User: The target is a RelE/StbE family addiction module toxin from the Parcubacteria group.

Target sequence: MLSVHYHKNFKKQFKRLPKNIQNKFGMKLAAFLSESYSMELNNHSLTGEWRGHRSIDITGDIRAVYKIENETNLLVAIGSHNQLYK

Starting nanobody, numbered sequentially: QVQLVESGGGLVQAGGSLRLSCAASGRTFRNNILGWFRQAPGKEREFVAVVSLKSGDRDYAHSVKGRFTISRDNAKNTVYLQMNSLKPEDTAVYYCAVLNFRAPTGFEVYWGQGTQVTVSS

Predicted complex (target, then binder):
Amino acid sequence: MLSVHYHKNFKKQFKRLPKNIQNKFGMKLAAFLSESYSMELNNHSLTGEWRGHRSIDITGDIRAVYKIENETNLLVAIGSHNQLYK
Amino acid sequence: QVQLVESGGGLVQAGGSLRLSCAASGRTFRNNILGWFRQAPGKEREFVAVVSLKSGDRDYAHSVKGRFTISRDNAKNTVYLQMNSLKPEDTAVYYCAVLNFRAPTGFEVYWGQGTQVTVSS
Repeated sequence: MLSVHYHKNFKKQFKRLPKNIQNKFGMKLAAFLSESYSMELNNHSLTGEWRGHRSIDITGDIRAVYKIENETNLLVAIGSHNQLYK
Repeated sequence: QVQLVESGGGLVQAGGSLRLSCAASGRTFRNNILGWFRQAPGKEREFVAVVSLKSGDRDYAHSVKGRFTISRDNAKNTVYLQMNSLKPEDTAVYYCAVLNFRAPTGFEVYWGQGTQVTVSS
């Protein structure tokens, strides 16, 4: 299964999310650990300021942003589409 | 600090059914997510199904939707996997798992010892 680490920025943003959203992230993480490119996660590359990063869907609006460093998946941000992609 | 005990595995013919149980003990974890993963010989461990103990929301791997049902009994801290219409490709060791939120690190996964499910043709 995939290795996942959390950037301090992700931890800060995650802590501020409502508990139900934190729970939905945990549900999506289970799928991510075994099949990160699952269509249900809508995993895709980002452009612009987020070049080199990828996004997965947590809810209809909440996204998690990660990048791959040294064969490790580093989660760097989580939030609404507007918060992440202003 | 969480102990997981799986039961209910065995040998079954294709088309048959099995029900797995996983009892979680230790501290009460209402925000935990419990579920099942499986590992076939020579393959990576894969997601099967999860349920949120807080919300009751459920999610399934595409390969098992419509055939497997995850359920829970919060009073007993137990989660169940009802497996119907079993196929030979469902043969694997099935692991109970807890995804436990741990600030500041996010979620961490704890594993049971596993129970063998063998589906013969």

Expert: All structures and outcomes here are computed rather than measured, with each edit judged by how a structure predictor scores the interface.

User: What does Phe107Asp do in the binder's CDR3?

Expert: It is predicted to bind worse than the start. Phe107 rests against target Leu29, whereas aspartate hydrogen-bonds to target Tyr6. Contacts shift elsewhere too, and the binder's Lys65 loses its salt bridge to target Glu40. A charged group probably substitutes poorly for hydrophobic packing here.

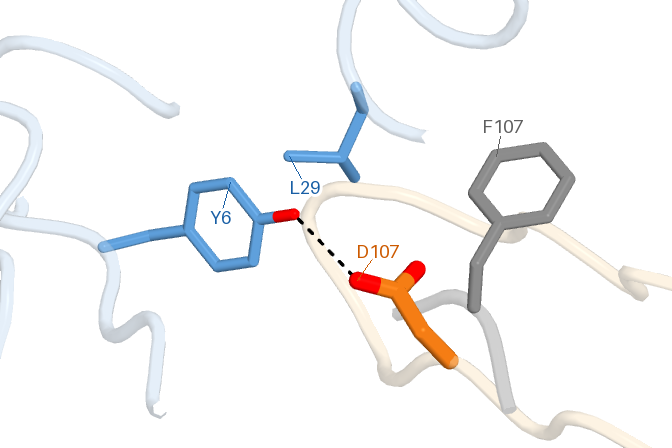
Phe107Asp near target Tyr6 and Leu29, with the old binder overlaid on the new pose, the old side chain gray, the new orange and target residues blue. These views use one predicted model apiece and draw its polar contacts as dashes; the description keeps to bonds found in a majority of the models.

User: And Val50Leu in CDR2?

Expert: This candidate is far inferior by the score. Val50 sits against target Met27, and with leucine no reliable binding arrangement emerges. The space may be too tight for a longer side chain.

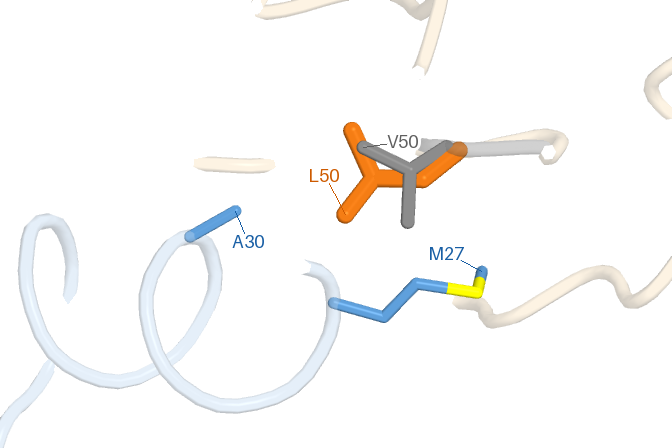
Val50Leu beside target Met27 and Ala30.

User: What about Ile33Phe, Val51Pro, Thr105Leu and Val109Pro together?

Expert: Predicted binding is much worse, and the model cannot place the binder confidently. Ile33 in CDR1 had covered target Asn23, Gly26 and Met27, while the other three made little contact. A bulky ring could crowd that helix, or the prolines could distort the binder, but these effects cannot be separated.

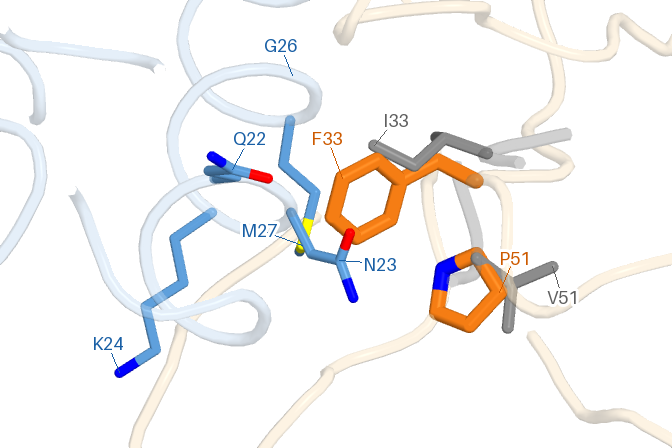
Ile33Phe and Val51Pro with target Gln22, Asn23, Lys24, Gly26 and Met27.

User: How do Asn31Ala and Leu99Asn fare?

Expert: The pair is far inferior by the score, with no dependable docking. Asn31 in CDR1 only grazed target Asn23, but Leu99 in CDR3 lay against target Ala30, making its replacement the likelier cause.

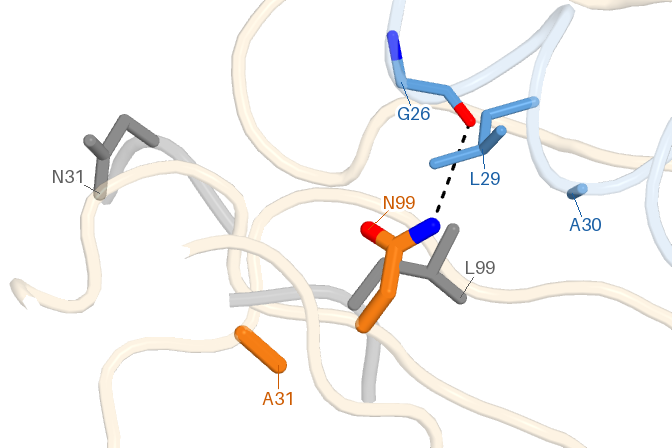
Leu99Asn and Asn31Ala with target Gly26, Leu29 and Ala30.

User: And Leu99Gln alone?

Expert: It too is predicted to bind much worse, leaving the binder's placement uncertain. Both amides tried at 99 fit the inference that the surface around target Ala30 needs a hydrophobic partner.

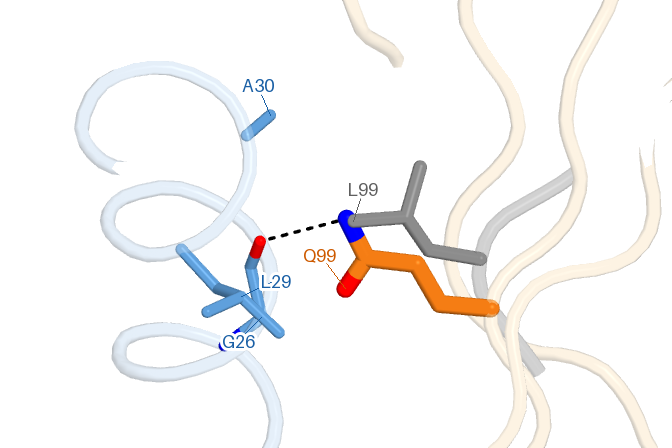
Leu99Gln near target Gly26, Leu29 and Ala30.

User: What happens with Ser52Asp in CDR2?

Expert: It is superior by the score and becomes the best design so far. Aspartate keeps serine's hydrogen bond to target Asn23 and also packs against that residue. The larger polar group may fit more closely beside the amide.

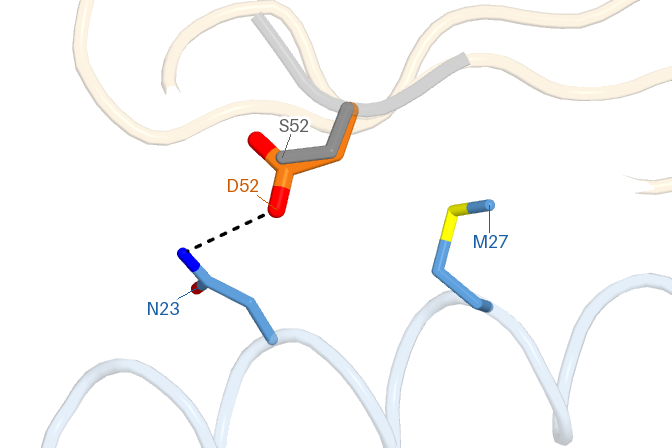
Ser52Asp beside target Asn23 and Met27.

User: How about Arg102Trp in CDR3?

Expert: The score is essentially unchanged, so the edit is not kept. Arginine's hydrogen bonds to target Gln22 and Asn23 give way to tryptophan packing on target Phe14, Lys15 and Gln22, apparently an even trade.

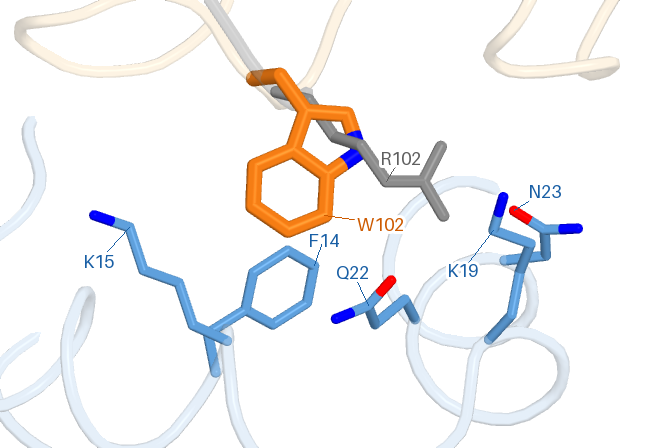
Arg102Trp among target Phe14, Lys15, Lys19, Gln22 and Asn23.

User: What does Phe107Ile do?

Expert: It is predicted to bind better and is carried forward. Phenylalanine touched target Tyr6, Leu29 and Leu33, and isoleucine exchanges Tyr6 for target Val4. The binder's Thr105 gains a backbone hydrogen bond with target Tyr6, and its Glu46 no longer sits close to the like-charged target Glu35. A smaller hydrophobe may let CDR3 settle against the target's strand.

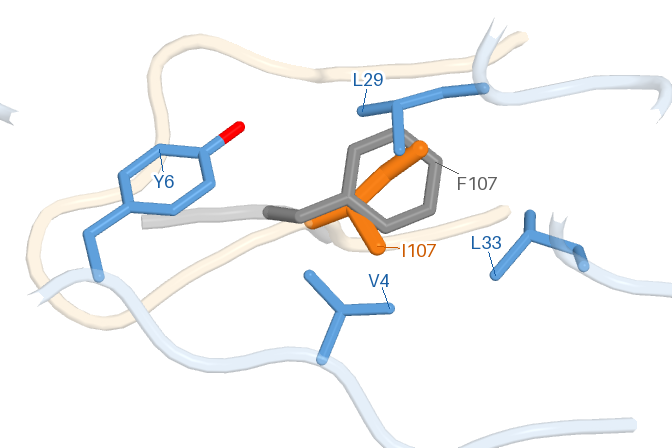
Phe107Ile with target Val4, Tyr6, Leu29 and Leu33.

User: What about combining Ile33Ala, Asp52Gly, Asp59Thr and Thr105Val?

Expert: This candidate is far inferior to the best design so far by the score, and yields no trustworthy complex. Ile33 had packed on target Met27, both aspartates lightly touched the same helix, and Thr105 bonded to target Tyr6 through its backbone. Trimming side chains along the helix may remove support, though no edit is isolated.

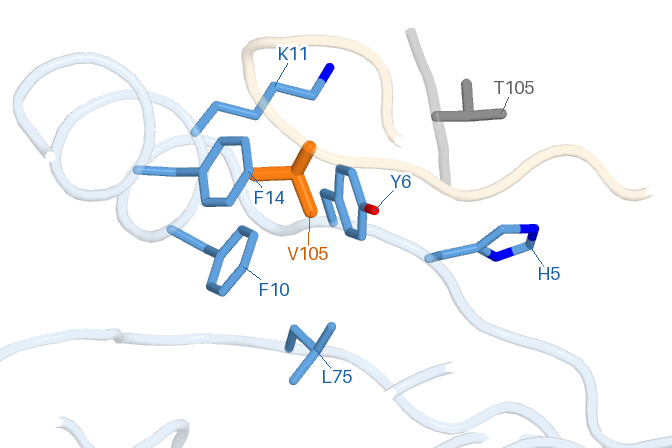
Thr105Val near target His5, Tyr6, Phe10, Lys11, Phe14 and Leu75, with the variant overlaid on the earlier pose.

User: And Gly56Thr, Thr105Pro, Ile107Leu and Glu108Lys?

Expert: Together they are superior by the score, and all four are kept. Pro105 preserves the backbone bond with target Tyr6 and adds packing on target His5. Leu107 retains contact with target Val4, Leu29 and Leu33 while gaining a backbone bond to Val4. Binder positions 56 and 108 make no consistent contact before or after. Closer pairing with the strand may explain the gain, but the credit belongs to the group.

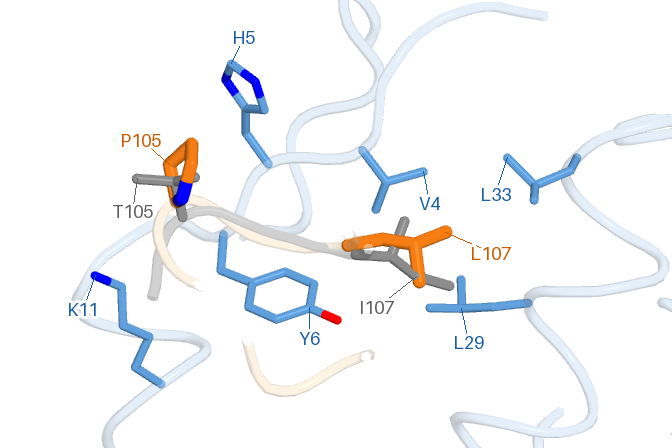
Ile107Leu and Thr105Pro with target Val4, His5, Tyr6, Lys11, Leu29 and Leu33.

User: How does Val50Ser fare?

Expert: It is predicted to bind much worse. Valine fits against target Met27 and Ala30, which serine scarcely reaches. Taken with the leucine result, this suggests a site that needs both nonpolar character and the right size.

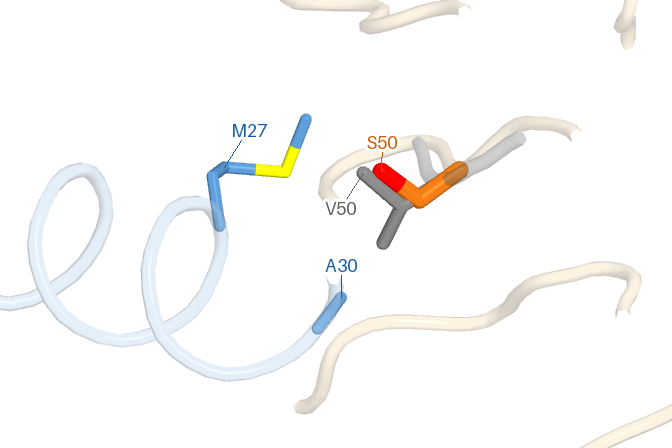
Val50Ser beside target Met27 and Ala30.

User: What does Arg102Trp do in the current design?

Expert: Here it is far inferior by the score. The hydrogen bond to target Gln22 disappears, and tryptophan lies against target Lys11 and Phe14. The binder's neighboring Phe101 also loses its packing on target Gln22 and Phe25. That disturbance may explain why a previously neutral edit is now costly.

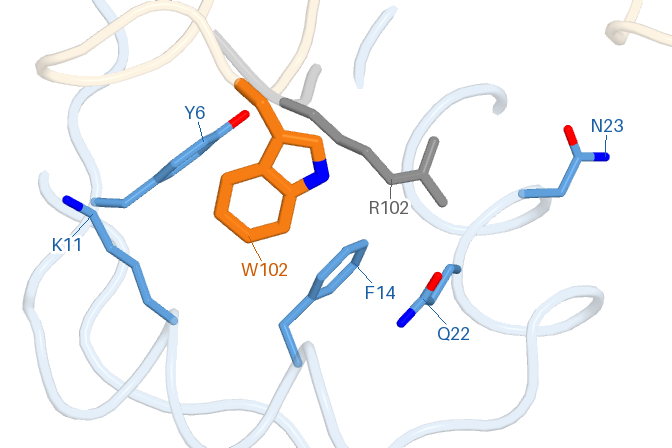
Arg102Trp with target Tyr6, Lys11, Phe14, Gln22 and Asn23.

User: And Arg58Gly in CDR2?

Expert: It scores about level with the best design so far and is not adopted. Either residue only brushes target Met27, and the binder's Asp57 loses its packing there at no evident cost.

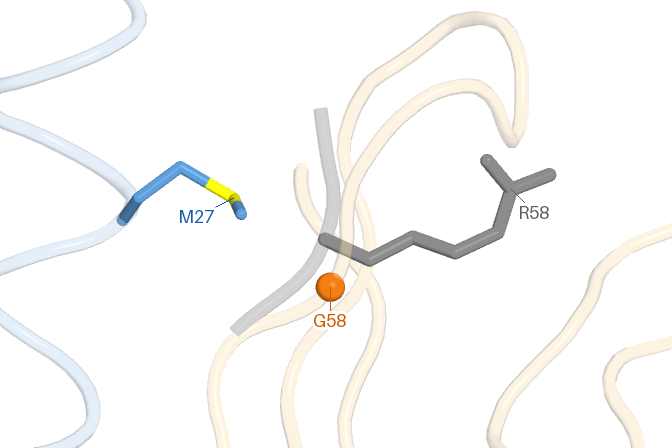
Arg58Gly near target Met27.

User: What about Gly106Phe in CDR3?

Expert: The candidate is predicted to bind worse. Glycine skims target Val4, His5 and Tyr6. Phenylalanine packs on His5, but the binder's Pro105 loses that same contact, and its Asp57 comes away from target Met27. The ring may displace existing packing more than it adds any.

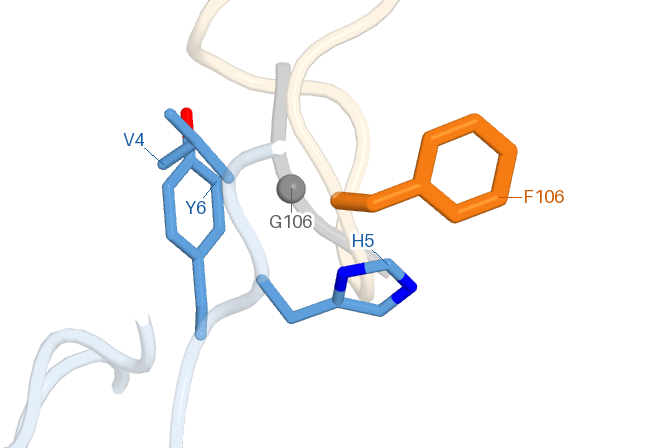
Gly106Phe along target Val4, His5 and Tyr6.

User: What happens with Pro105Ser?

Expert: The score hardly moves, and proline stays. Serine gives up packing on target His5 but keeps the backbone bond to target Tyr6, while nearby CDR3 residues gain contacts with target Lys11 and Asn23. The backbone seems more important here than the proline ring.

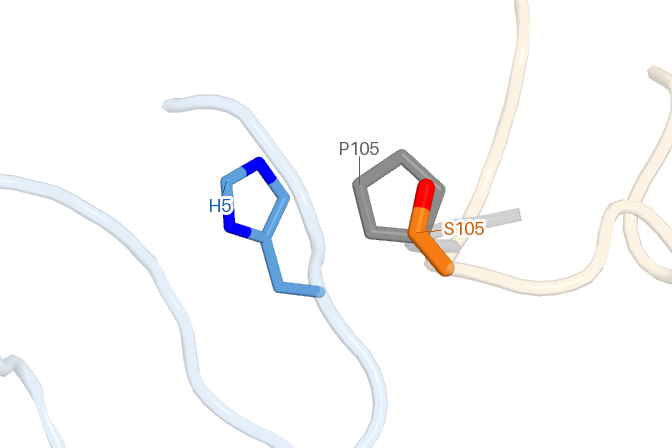
Pro105Ser beside target His5.

User: How about Ile33Pro with Leu53Lys?

Expert: The pair is predicted to bind better and becomes the best design so far. Ile33 touched target Gly26 and Met27, while proline keeps only Gly26. In CDR2, position 53 just grazes target Asn23 with either side chain. These contacts do not explain the gain, and neither edit is tested alone.

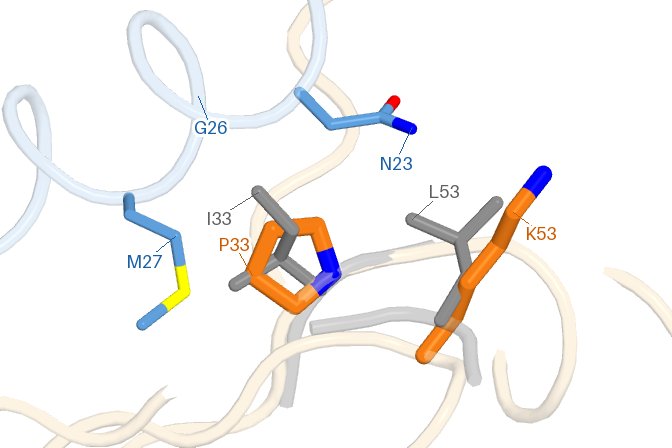
Ile33Pro and Leu53Lys with target Asn23, Gly26 and Met27.

User: And Val51Ile, Asp57Ile, Phe101Ser and Pro105Trp?

Expert: That combination is far inferior by the score, with no convincing placement on the target. It removes Asp57's salt bridge to target Lys24 and Phe101's ring from target Phe14, Gln22, Phe25 and Gly26. It also puts a bulky residue beside target His5, while Val51 had made little contact. Several of these changes could be responsible.

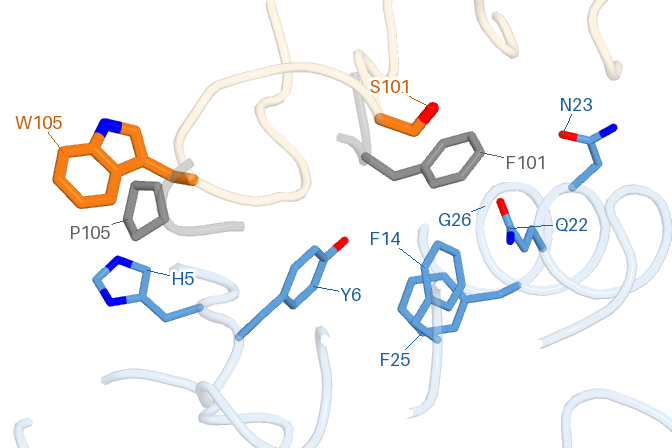
Phe101Ser and Pro105Trp with target His5, Tyr6, Phe14, Gln22, Asn23, Phe25 and Gly26, with the variant overlaid on the earlier pose.

User: Which design is best overall?

Expert: It is the one carrying Ile33Pro, Ser52Asp, Leu53Lys, Gly56Thr, Thr105Pro, Ile107Leu and Glu108Lys. It is predicted to bind far better than the start, with a confidently modelled interface.

Final sequence: QVQLVESGGGLVQAGGSLRLSCAASGRTFRNNPLGWFRQAPGKEREFVAVVDKKSTDRDYAHSVKGRFTISRDNAKNTVYLQMNSLKPEDTAVYYCAVLNFRAPPGLKVYWGQGTQVTVSS

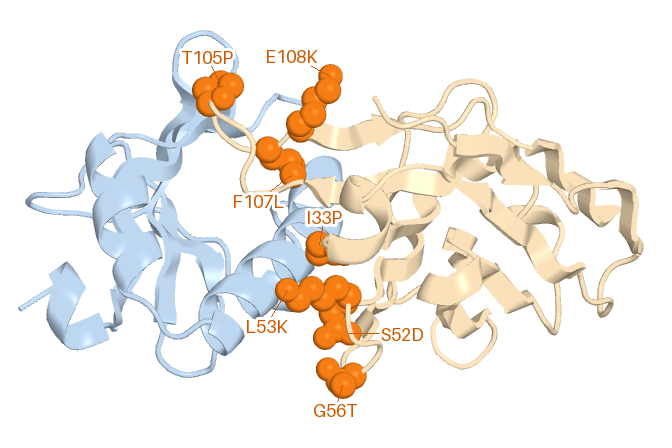
The final complex, with the target pale blue, the binder pale orange and side chains that differ from the start as orange spheres.

User: What does this target want from a binder?

Expert: The predictions favor close hydrophobic packing on the target helix around Met27 and Ala30, supplied by the binder's Val50 and Leu99, with framework Phe37 and Phe47 alongside. At binder position 107 they favor an aliphatic side chain against target Val4, Leu29 and Leu33. CDR3 pairs with the target's strand through backbone bonds to Val4 and Tyr6, with proline or serine acceptable at binder position 105.

The binder's Phe101 covers target Phe14 and Phe25, and its Asp57 pairs with target Lys24, although neither is tested alone. Aspartate is preferred over serine at binder position 52, and Arg102 supplies a hydrogen bond to target Gln22.

On the binder, the predictions argue against leucine or serine at 50, amides at 99, aspartate at 107, phenylalanine at 106 and, once CDR3 is remodelled, tryptophan at 102.